# Side-chain replacements in a minibinder against an anti-sigma factor antagonist

The surface covered by the binder lay toward the C-terminus of the target, an anti-sigma factor antagonist. It comprised helices and connecting loops, with aliphatic and aromatic side chains interspersed among charged and polar ones. The binder was a helical protein of 94 residues. All structures and outcomes described here were computed, and none came from measurement.

Target sequence: MTFSLNVENESPSRTTLHLHGRLDAQTFNEFDLAMLDVLPGLPEGGTVVLDLSALAYISSAGLRSIAKIRRTMRARNGHTLLLNPQPQVRKVFDIVKAVPLNEVFANAQELDEYLDHMQRQITGDEPASHS

Starting binder sequence: MSEFEKFKKLVREDKEFYDKLKSLSKEIIKKGPKEEDFEEFLKKFSPEEAKVLREVYEQAEEYAKEKGFKIKPDGGLFFALALALNQIAEEEKQ

Modelled complex:
């Protein structure tokens, strides 16, 4: 239940989105719509900041949404900054930077099961087995 | 020292190995997945490194099977790298 965001216009050329909750297949559209509202107000060379300090979870759909923003800002000679990810989300970003996970798994469902597994290892969700 | 522990050490400490692994793995994906491609890939590493890579490839496939993750035919080395990076991050709290 489980996603919200706030938009803060820090300057004419810098906008920060504060993400809360879960960015996944059920919530990524809300993030995408917020970005569509933000982009017209940003000049070429502008910066989008994603404050991830309250984001607890990210799935492959969320990763695609963020990749789309990075691509859009790059095409506009701008920047996208990802700040203060929680440990479980940071681990996903660190691995995605090094490993093309979409080329490892047979489909998005398998990728999301792996991403969920990785994030649960840190958040302390109940394990399936002890042995 | 297990072969996976040797792999983690190489990934953590040997930048040339790490960059070479990532670059060559991407080349295999572009060409398409064939069994012969893995053996040609291994020839580009030292015999000791190739032994490590073969072992961790097999271990990654077994881990995926054990946990129920379905991976693509030539995804095993990338999955091994993901497993190594995950453990390194947990050990270093970075």
């Amino acid at each position: 239940m489980t996603f919200s965001l706030n938009v803060e216009n820090e300057s004419p050329s810098r906008t920060t989105l504060h993400l809360h909750g879960r960015l996944d297949a059920q919530t990524f559209n809300e993030f995408d719509l917020a970005m569509l509202d933000v982009l017209p107000g940003l000049p070429e060379g502008g910066t989008v900041v994603l404050d991830l300090s309250a984001l607890a979870y990210i799935s492959s759909a969320g990763l695609r949404s963020i990749a789309k923003i990075r691509r859009t800002m790059r095409a506009r000679n701008g920047h996208t900054l990802l700040l203060n990810p929680q440990p479980q989300v940071r681990k996903v970003f660190d691995i995605v930077k090094a490993v093309p996970l979409n080329e490892v798994f047979a489909n998005a469902q398998e990728l999301d099961e792996y991403l969920d597994h990785m994030q649960r290892q840190i958040t302390g969700d109940e394990p399936a087995s002890h042995s | 020292m297990s072969e996976f522990e040797k792999f983690k050490k190489l990934v953590r400490e040997d930048k040339e190995f790490y960059d070479k692994l990532k670059s060559l793995s991407k080349e295999i994906i572009k060409k398409g997945p064939k069994e012969e491609d893995f053996e040609e890939f291994l020839k580009k590493f030292s015999p000791e490194e190739a032994k490590v890579l073969r072992e961790v490839y097999e271990q990654a496939e077994e881990y995926a099977k054990e946990k129920g993750f379905k991976i693509k035919p030539d995804g095993g080395l990338f999955f091994a790298l993901a497993l190594a990076l995950n453990q390194i991050a947990e050990e270093e709290k970075q």

In the starting model, binder helix 5 lay against target Ile95, Val99, Pro100, Val104, Phe105 and Tyr114. The preceding binder loop ran alongside target residues 103 to 106, and helices 2 and 4 made further contacts. A script chose the replacements, and each candidate was built from and compared with the working design, the best obtained up to that point.

## 1. K30R and F78L

The candidate carrying K30R and F78L ranked higher than the starting design. In helix 5, Leu78 retained the contacts that phenylalanine had made with target Val99, Pro100 and Val104, suggesting that this nonpolar patch did not need an aromatic ring. Binder position 30, in helix 2, had no persistent target contact as lysine or arginine. The two effects were not separated, and both replacements entered the working design.

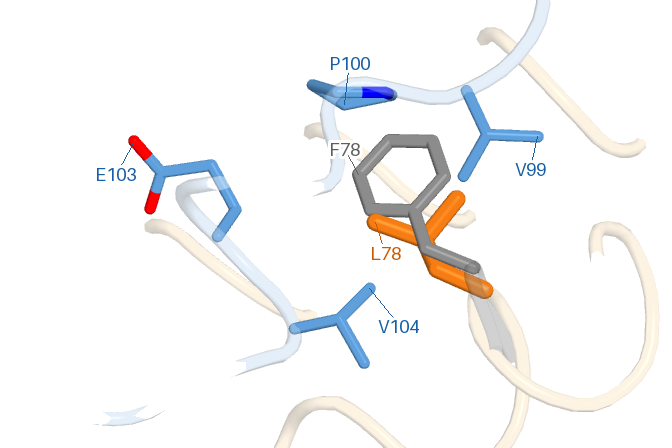
F78L is shown with target Val99, Pro100, Glu103 and Val104, with the old side chain in gray, the new one in orange and target residues in blue. In every panel, a dashed line is a polar contact in that particular model; the text counts only contacts that most of the models share.

## 2. G68N, K70R and N86F

Predicted binding was greatly reduced by G68N, K70R and N86F, and the candidate was discarded. It could not be placed reliably on the target. In the working design, loop residue Gly68 had only grazed the target, Lys70 had engaged target Glu110, and Asn86 in helix 5 had hydrogen-bonded to target Lys91 and Gln121. A phenylalanine side chain cannot form those bonds, which may have contributed, as may the loss of a flexible glycine.

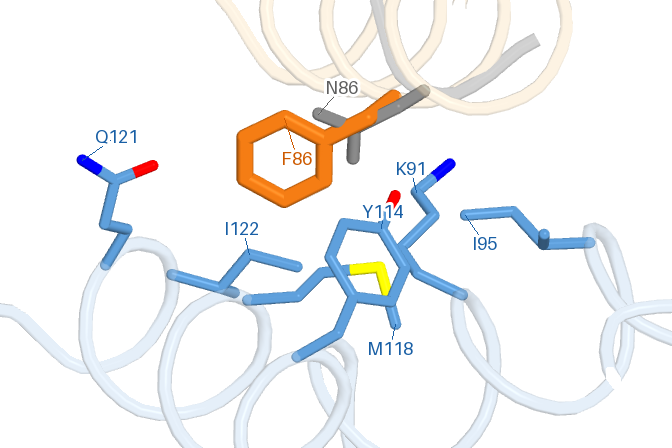
N86F is shown among target Lys91, Ile95, Tyr114, Met118, Gln121 and Ile122.

## 3. V11I and I28R

The calculation favored V11I with I28R, and both were carried forward. Neither binder position, in helices 1 and 2 respectively, made a lasting target contact before or after replacement. The contacts therefore did not explain the gain.

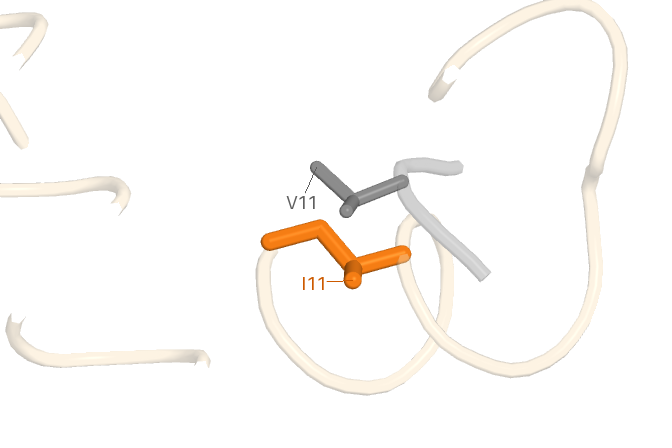
V11I is shown with no target residue near enough to be drawn.

## 4. L78Y, F79I and L81F

A candidate combining L78Y, F79I and L81F underperformed severely in silico and was set aside. No dependable bound arrangement emerged. These helix 5 positions had covered much of the hydrophobic surface: Leu78 met target Val99, Pro100 and Val104, Phe79 met target Val104, Phe105 and Tyr114, and Leu81 met target Val99. Enlarging two side chains while shrinking the third plausibly spoiled the fit, although all remained largely nonpolar.

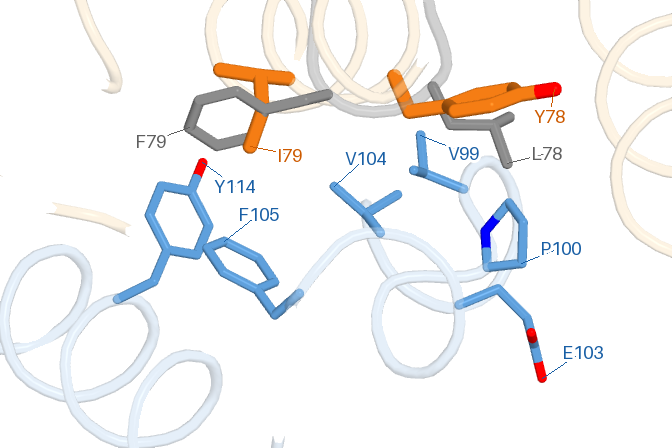
L78Y and F79I are shown with target Val99, Pro100, Glu103, Val104, Phe105 and Tyr114.

## 5. K70Q and I71V

With K70Q and I71V, the candidate ranked lower and was not retained. In the binder loop, Gln70 still engaged target Glu110 but lacked the main-chain hydrogen bond to target Ala106. Val71 touched target Val104 and Phe105, as isoleucine had. The flanking binder residues Phe69 and Lys72 lost contacts with target Phe105 and Asn102, respectively, suggesting a less closely seated loop.

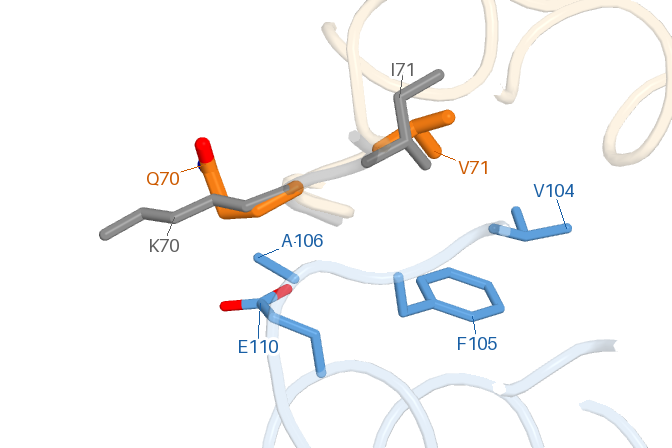
K70Q and I71V appear beside target Val104, Phe105, Ala106 and Glu110.

## 6. K26I, Y63L and L85Y

K26I, Y63L and L85Y were strongly disfavored as a set, and the working design stood. Binder Lys26 had rested against target Pro100, Tyr63 in helix 4 had hydrogen-bonded to target His117, and Leu85 had contacted target Ile95. None of the new residues held a target contact, and Leu63 had no hydroxyl to offer. The binder also shifted, losing the salt bridge from its Lys72 to target Glu103.

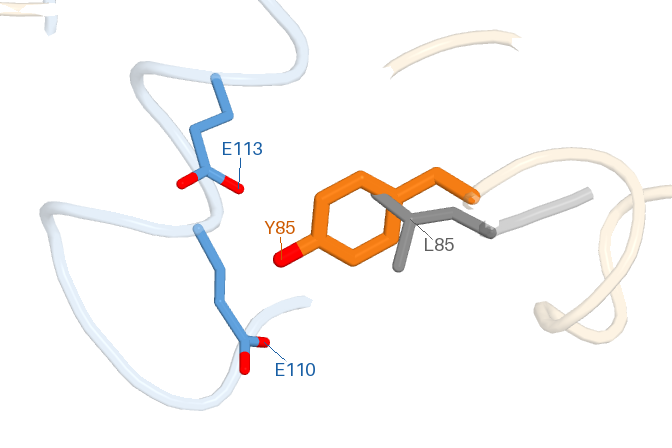
L85Y is shown near target Glu110 and Glu113, with the old binder superposed on the new pose.

## 7. L78E and L85Y

Pairing L78E with L85Y sharply reduced predicted binding, so neither was kept. Binder Glu78 only skimmed target Val99, Pro100 and Val104, which leucine had covered, whereas Tyr85 kept the contact with target Ile95 and reached Ala98 as well. A carboxylate is costly to desolvate against nonpolar groups, making Glu78 a likely contributor, although the tyrosine could also have hurt.

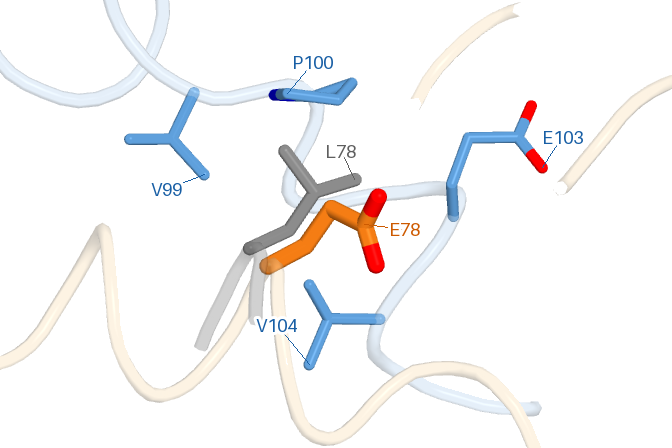
L78E is shown facing target Val99, Pro100, Glu103 and Val104.

## 8. K22F and A82I

The K22F and A82I candidate underperformed in silico and was dropped. Phe22, in helix 2, extended the lysine's contact with target Ala98 to Val99 and Pro100. Ile82, in helix 5, reached beyond target Val99 to Leu101, Val104 and Tyr114. New hydrogen bonds formed elsewhere, but binder Asn86 lost its bond to target Lys91, and binder Phe69 and Leu83 parted from target Phe105 and Tyr114, respectively. The added bulk may have gained local contact at the expense of the wider fit.

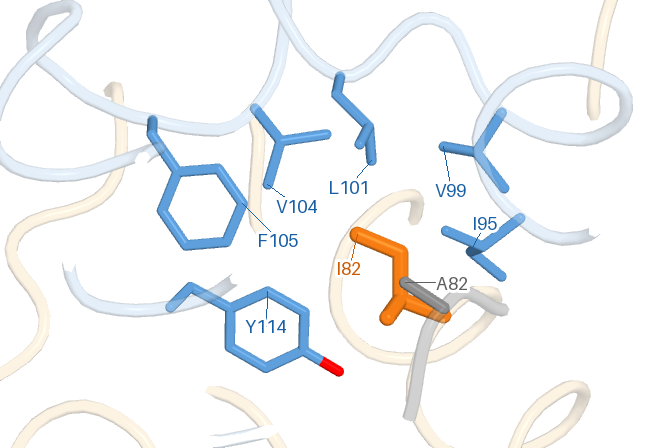
A82I is shown among target Ile95, Val99, Leu101, Val104, Phe105 and Tyr114.

## 9. Y18F, Q59I and L81A

Predicted binding improved with Y18F, Q59I and L81A, and all three joined the working design. In helix 2, Phe18 settled against target Ala98, which tyrosine had scarcely reached, and binder Lys22 switched from lying against that alanine to hydrogen-bonding with its backbone. Ala81 gave up most of the leucine's contact with target Val99, while position 59 in helix 4 had no regular target partner before or after.

A ring without a hydroxyl, together with a smaller residue at position 81, may have helped helix 2 to seat. The gain came despite the binder's loss of the Phe69 contact with target Phe105 and of the Lys70 main-chain bond to target Ala106.

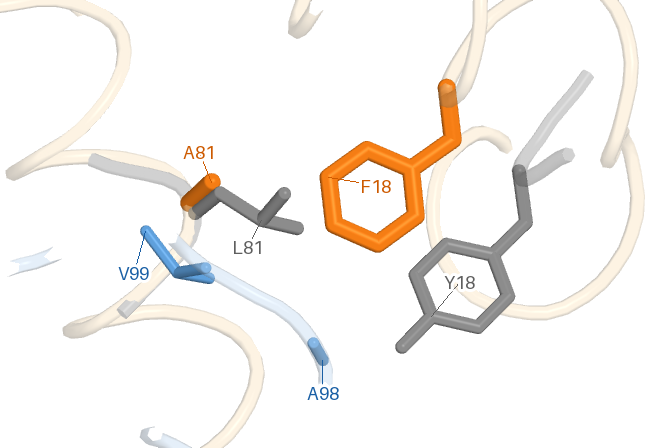
Y18F and L81A appear with target Ala98 and Val99.

## 10. K70P and A82R

Introducing K70P and A82R gave a much lower ranking, and the candidate was rejected. Its position on the target was uncertain. Binder Lys70 had lain against target Glu110, and Ala82 had sat just within reach of target Ile95, Val99, Leu101 and Tyr114. Arginine was probably too large and too polar for that space, and proline may have distorted the loop backbone.

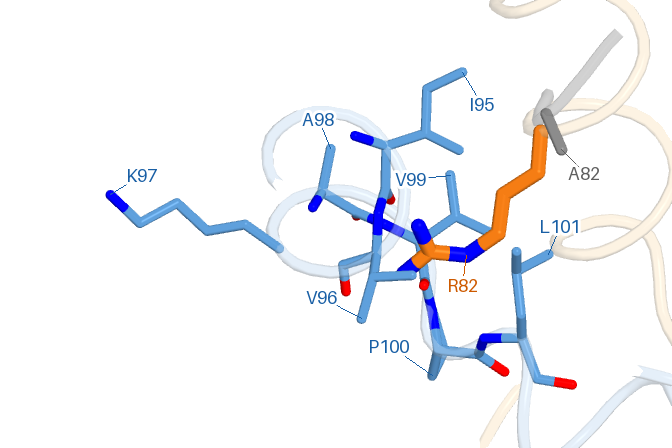
A82R is shown beside target residues Ile95 through Leu101, with the candidate superposed on the working design's pose.

## 11. K70R and F79M

The calculation strongly disfavored K70R with F79M, and neither was adopted. Binder Phe79 had spanned target Val104, Phe105 and Tyr114, but methionine retained only Tyr114. Arg70 made only glancing contact with target Glu110 and Phe105. The binder moved, and its Tyr63 lost the hydrogen bond to target His117. A flexible methionine may have been a poor substitute for a broad, rigid ring among aromatic neighbors.

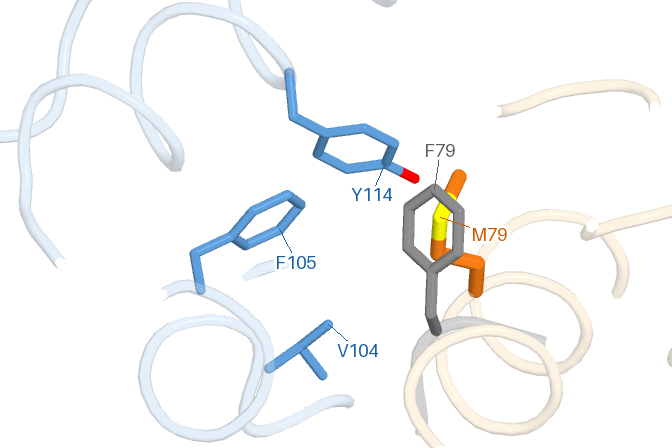
F79M is shown against target Val104, Phe105 and Tyr114.

## 12. F18E, R30H and L85R

Together, F18E, R30H and L85R were expected to hurt binding and were not carried forward. Binder Glu18 lost the ring's contact with target Ala98, and Arg85 left target Ile95 for Ala98. Binder position 30 still had no stable target partner. Placing charges at two formerly nonpolar contacts offered a reasonable explanation.

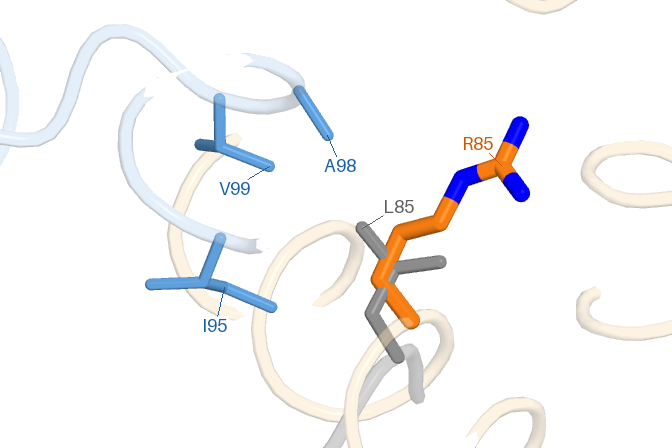
L85R appears near target Ile95, Ala98 and Val99.

## 13. K72F and L78K

The candidate with K72F and L78K ranked far below the working design, which was retained. In the loop, Phe72 preserved the lysine's contacts along target Glu103 to Ala106, including the main-chain bond to Val104. Binder Lys78 still touched target Pro100 and Val104 and added a salt bridge to Glu103. Elsewhere, binder Lys22 lost its bond to target Ala98, and Leu83 its contact with target Tyr114. These modest changes did not readily explain so large a decline.

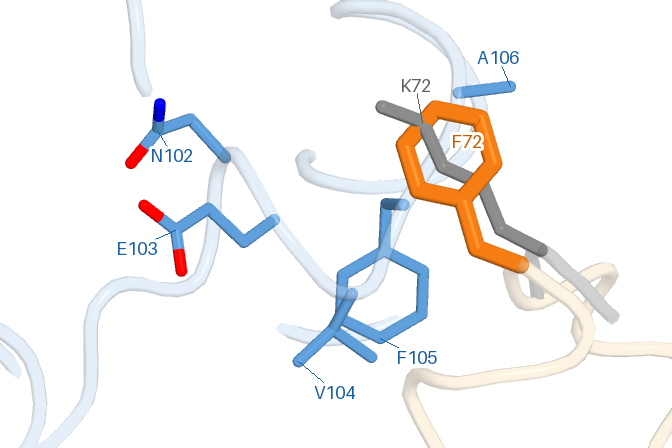
K72F is shown alongside target Asn102, Glu103, Val104, Phe105 and Ala106.

## 14. F18Y and F69I

F18Y and F69I greatly reduced predicted binding and were discarded. The ring of binder Phe69 had lain against target Glu113, Tyr114 and His117, whereas isoleucine touched only target Phe105. Binder Tyr18 exchanged nonpolar contact with target Ala98 for a hydrogen bond to its backbone, while Lys22 lost its own. The shorter, branched Ile69 seemed unable to cover the target helix, although the reversion at position 18 may have shared the cost.

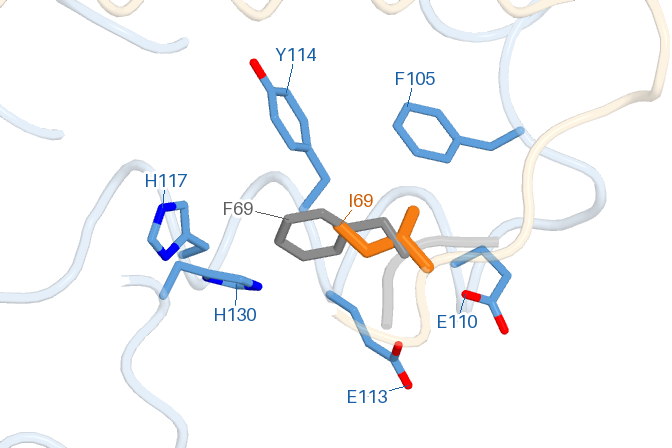
F69I is shown with target residues including Phe105, Glu113, Tyr114 and His117.

## 15. F69Y and L78F

The combination of F69Y and L78F underperformed by a wide margin in silico and was not kept. The complex was too uncertain for new contacts to be assigned. Phenylalanine at binder position 78 had been compatible with a defined interface in the starting design, which cast some suspicion on the added hydroxyl of Tyr69. However, the intervening replacements could also have made Phe78 less acceptable.

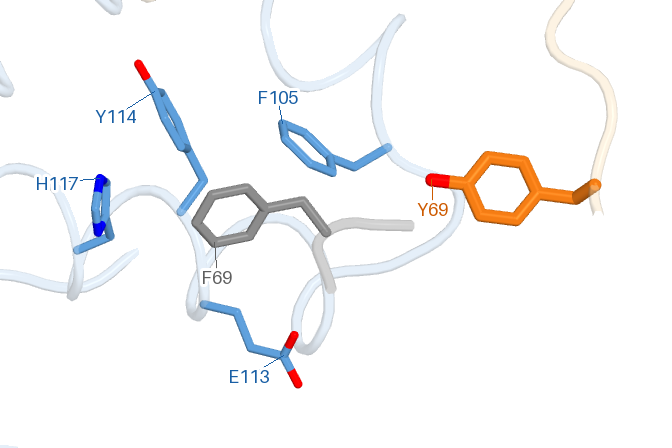
F69Y is shown with target Phe105, Glu113, Tyr114 and His117, with the candidate overlaid on the working design's pose.

## 16. F69M, L78A and E90F

F69M, L78A and E90F were heavily disfavored together, leaving the working design in place. The calculation found no reliable binding mode. The binder had given up the ring facing target Tyr114 and His117, the leucine covering target Pro100 and Val104, and the helix 5 carboxylate paired with target Lys91. Any of these losses could have mattered.

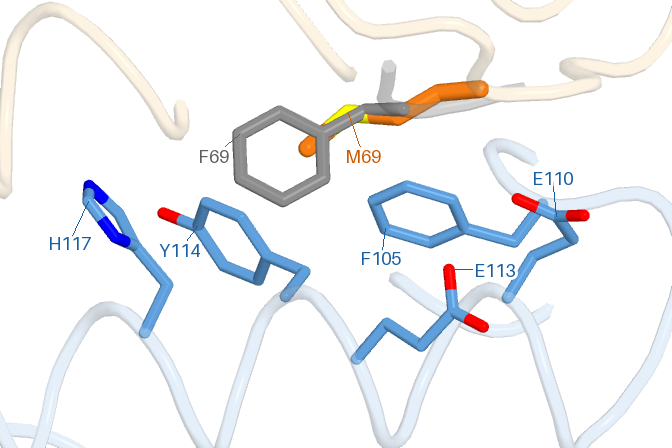
F69M appears among target Phe105, Glu110, Glu113, Tyr114 and His117.

## 17. I29V and F69L

A lower ranking followed I29V and F69L, and the pair was dropped. Val29, in helix 2, maintained the isoleucine's contact with target Glu103. Binder Leu69 reached target Glu113 and Tyr114 but not His117. Although the loop gained hydrogen bonds, binder Tyr63 and Asn86 lost theirs to target His117 and Gln121, respectively. Leucine thus appeared to replace the ring only in part.

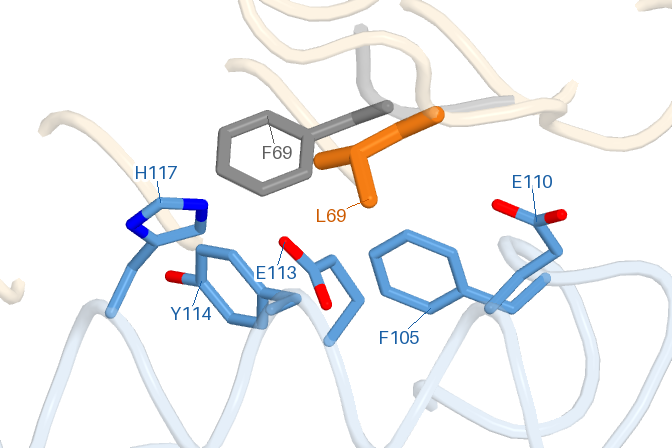
F69L is shown with target Phe105, Glu110, Glu113, Tyr114 and His117.

## 18. K70E and L85F

Predicted binding fell steeply with K70E and L85F, and neither was retained. No trustworthy placement was obtained. Binder Lys70 had adjoined target Glu110, so glutamate may have introduced charge repulsion. Phe85 may also have fitted less well than leucine against target Ile95.

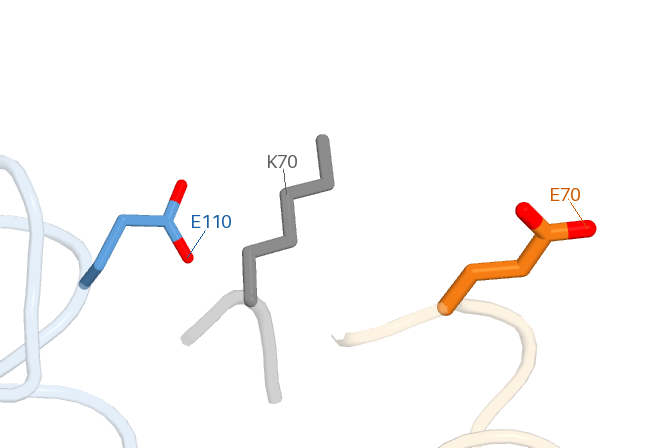
K70E is shown beside target Glu110, with the candidate superposed on the working design's pose.

## 19. I29V, R30K and L85I

The candidate bearing I29V, R30K and L85I ranked much lower and was rejected. Despite the conservative chemistry, its bound orientation was unresolved. Val29 and Lys30 had each occurred in binders with defined interfaces, so the β-branched Ile85 may have failed to reproduce the leucine's fit against target Ile95. No candidate tested that replacement alone.

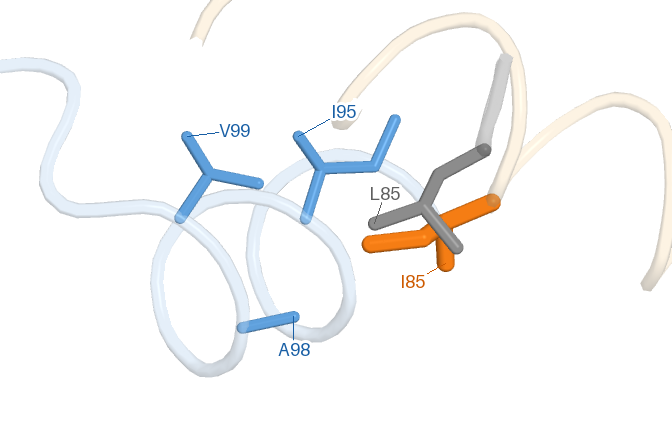
L85I is shown near target Ile95, Ala98 and Val99, with the candidate overlaid on the working design's pose.

## Final design

Candidate 9 was the best overall. It carried V11I, Y18F, I28R, K30R, Q59I, F78L and L81A, ranked far higher than the starting design, and had a confidently predicted interface.

Final binder sequence: MSEFEKFKKLIREDKEFFDKLKSLSKERIRKGPKEEDFEEFLKKFSPEEAKVLREVYEIAEEYAKEKGFKIKPDGGLLFAAALALNQIAEEEKQ

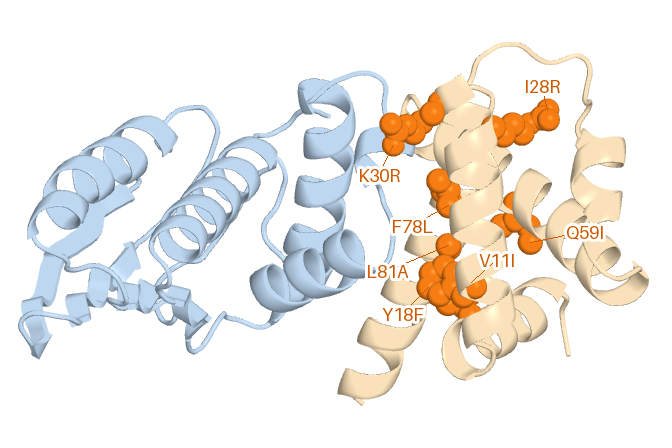
The whole final complex is shown with the target in pale blue, the binder in pale orange and side chains differing from the start as orange spheres.

## What the predictions favored at this surface

Because replacements were always made in groups, preferences at single positions remained inferences. The predictions favored a closely fitted nonpolar face on binder helix 5: Leu78 against target Pro100 and Val104, Phe79 against target Val104, Phe105 and Tyr114, Leu83 against target Tyr114, and Leu85 against target Ile95. Small alanines suited binder positions 81 and 82, and Phe18 supplied a nonpolar contact with target Ala98.

In the binder loop, the favored arrangement had Phe69 across target Glu113, Tyr114 and His117, Lys70 beside target Glu110, Ile71 against target Val104 and Phe105, and the Lys72 main chain bonded to target Val104. Polar binder residues completed the interface, with Lys22 bonding to the backbone of target Ala98, Tyr63 to target His117, Asn86 to target Lys91 and Gln121, and Glu90 pairing with target Lys91.

The predictions argued against charge at binder positions 18, 78, 82 and 85, and against added bulk at 82. Every candidate that replaced Phe69, Lys70, Leu78, Phe79 or Leu85 ranked lower, even when the exchange was conservative. Extra contacts or a new salt bridge did not ensure a gain, and the calculation appeared to favor side chains that matched the local shape and polarity without displacing their neighbors.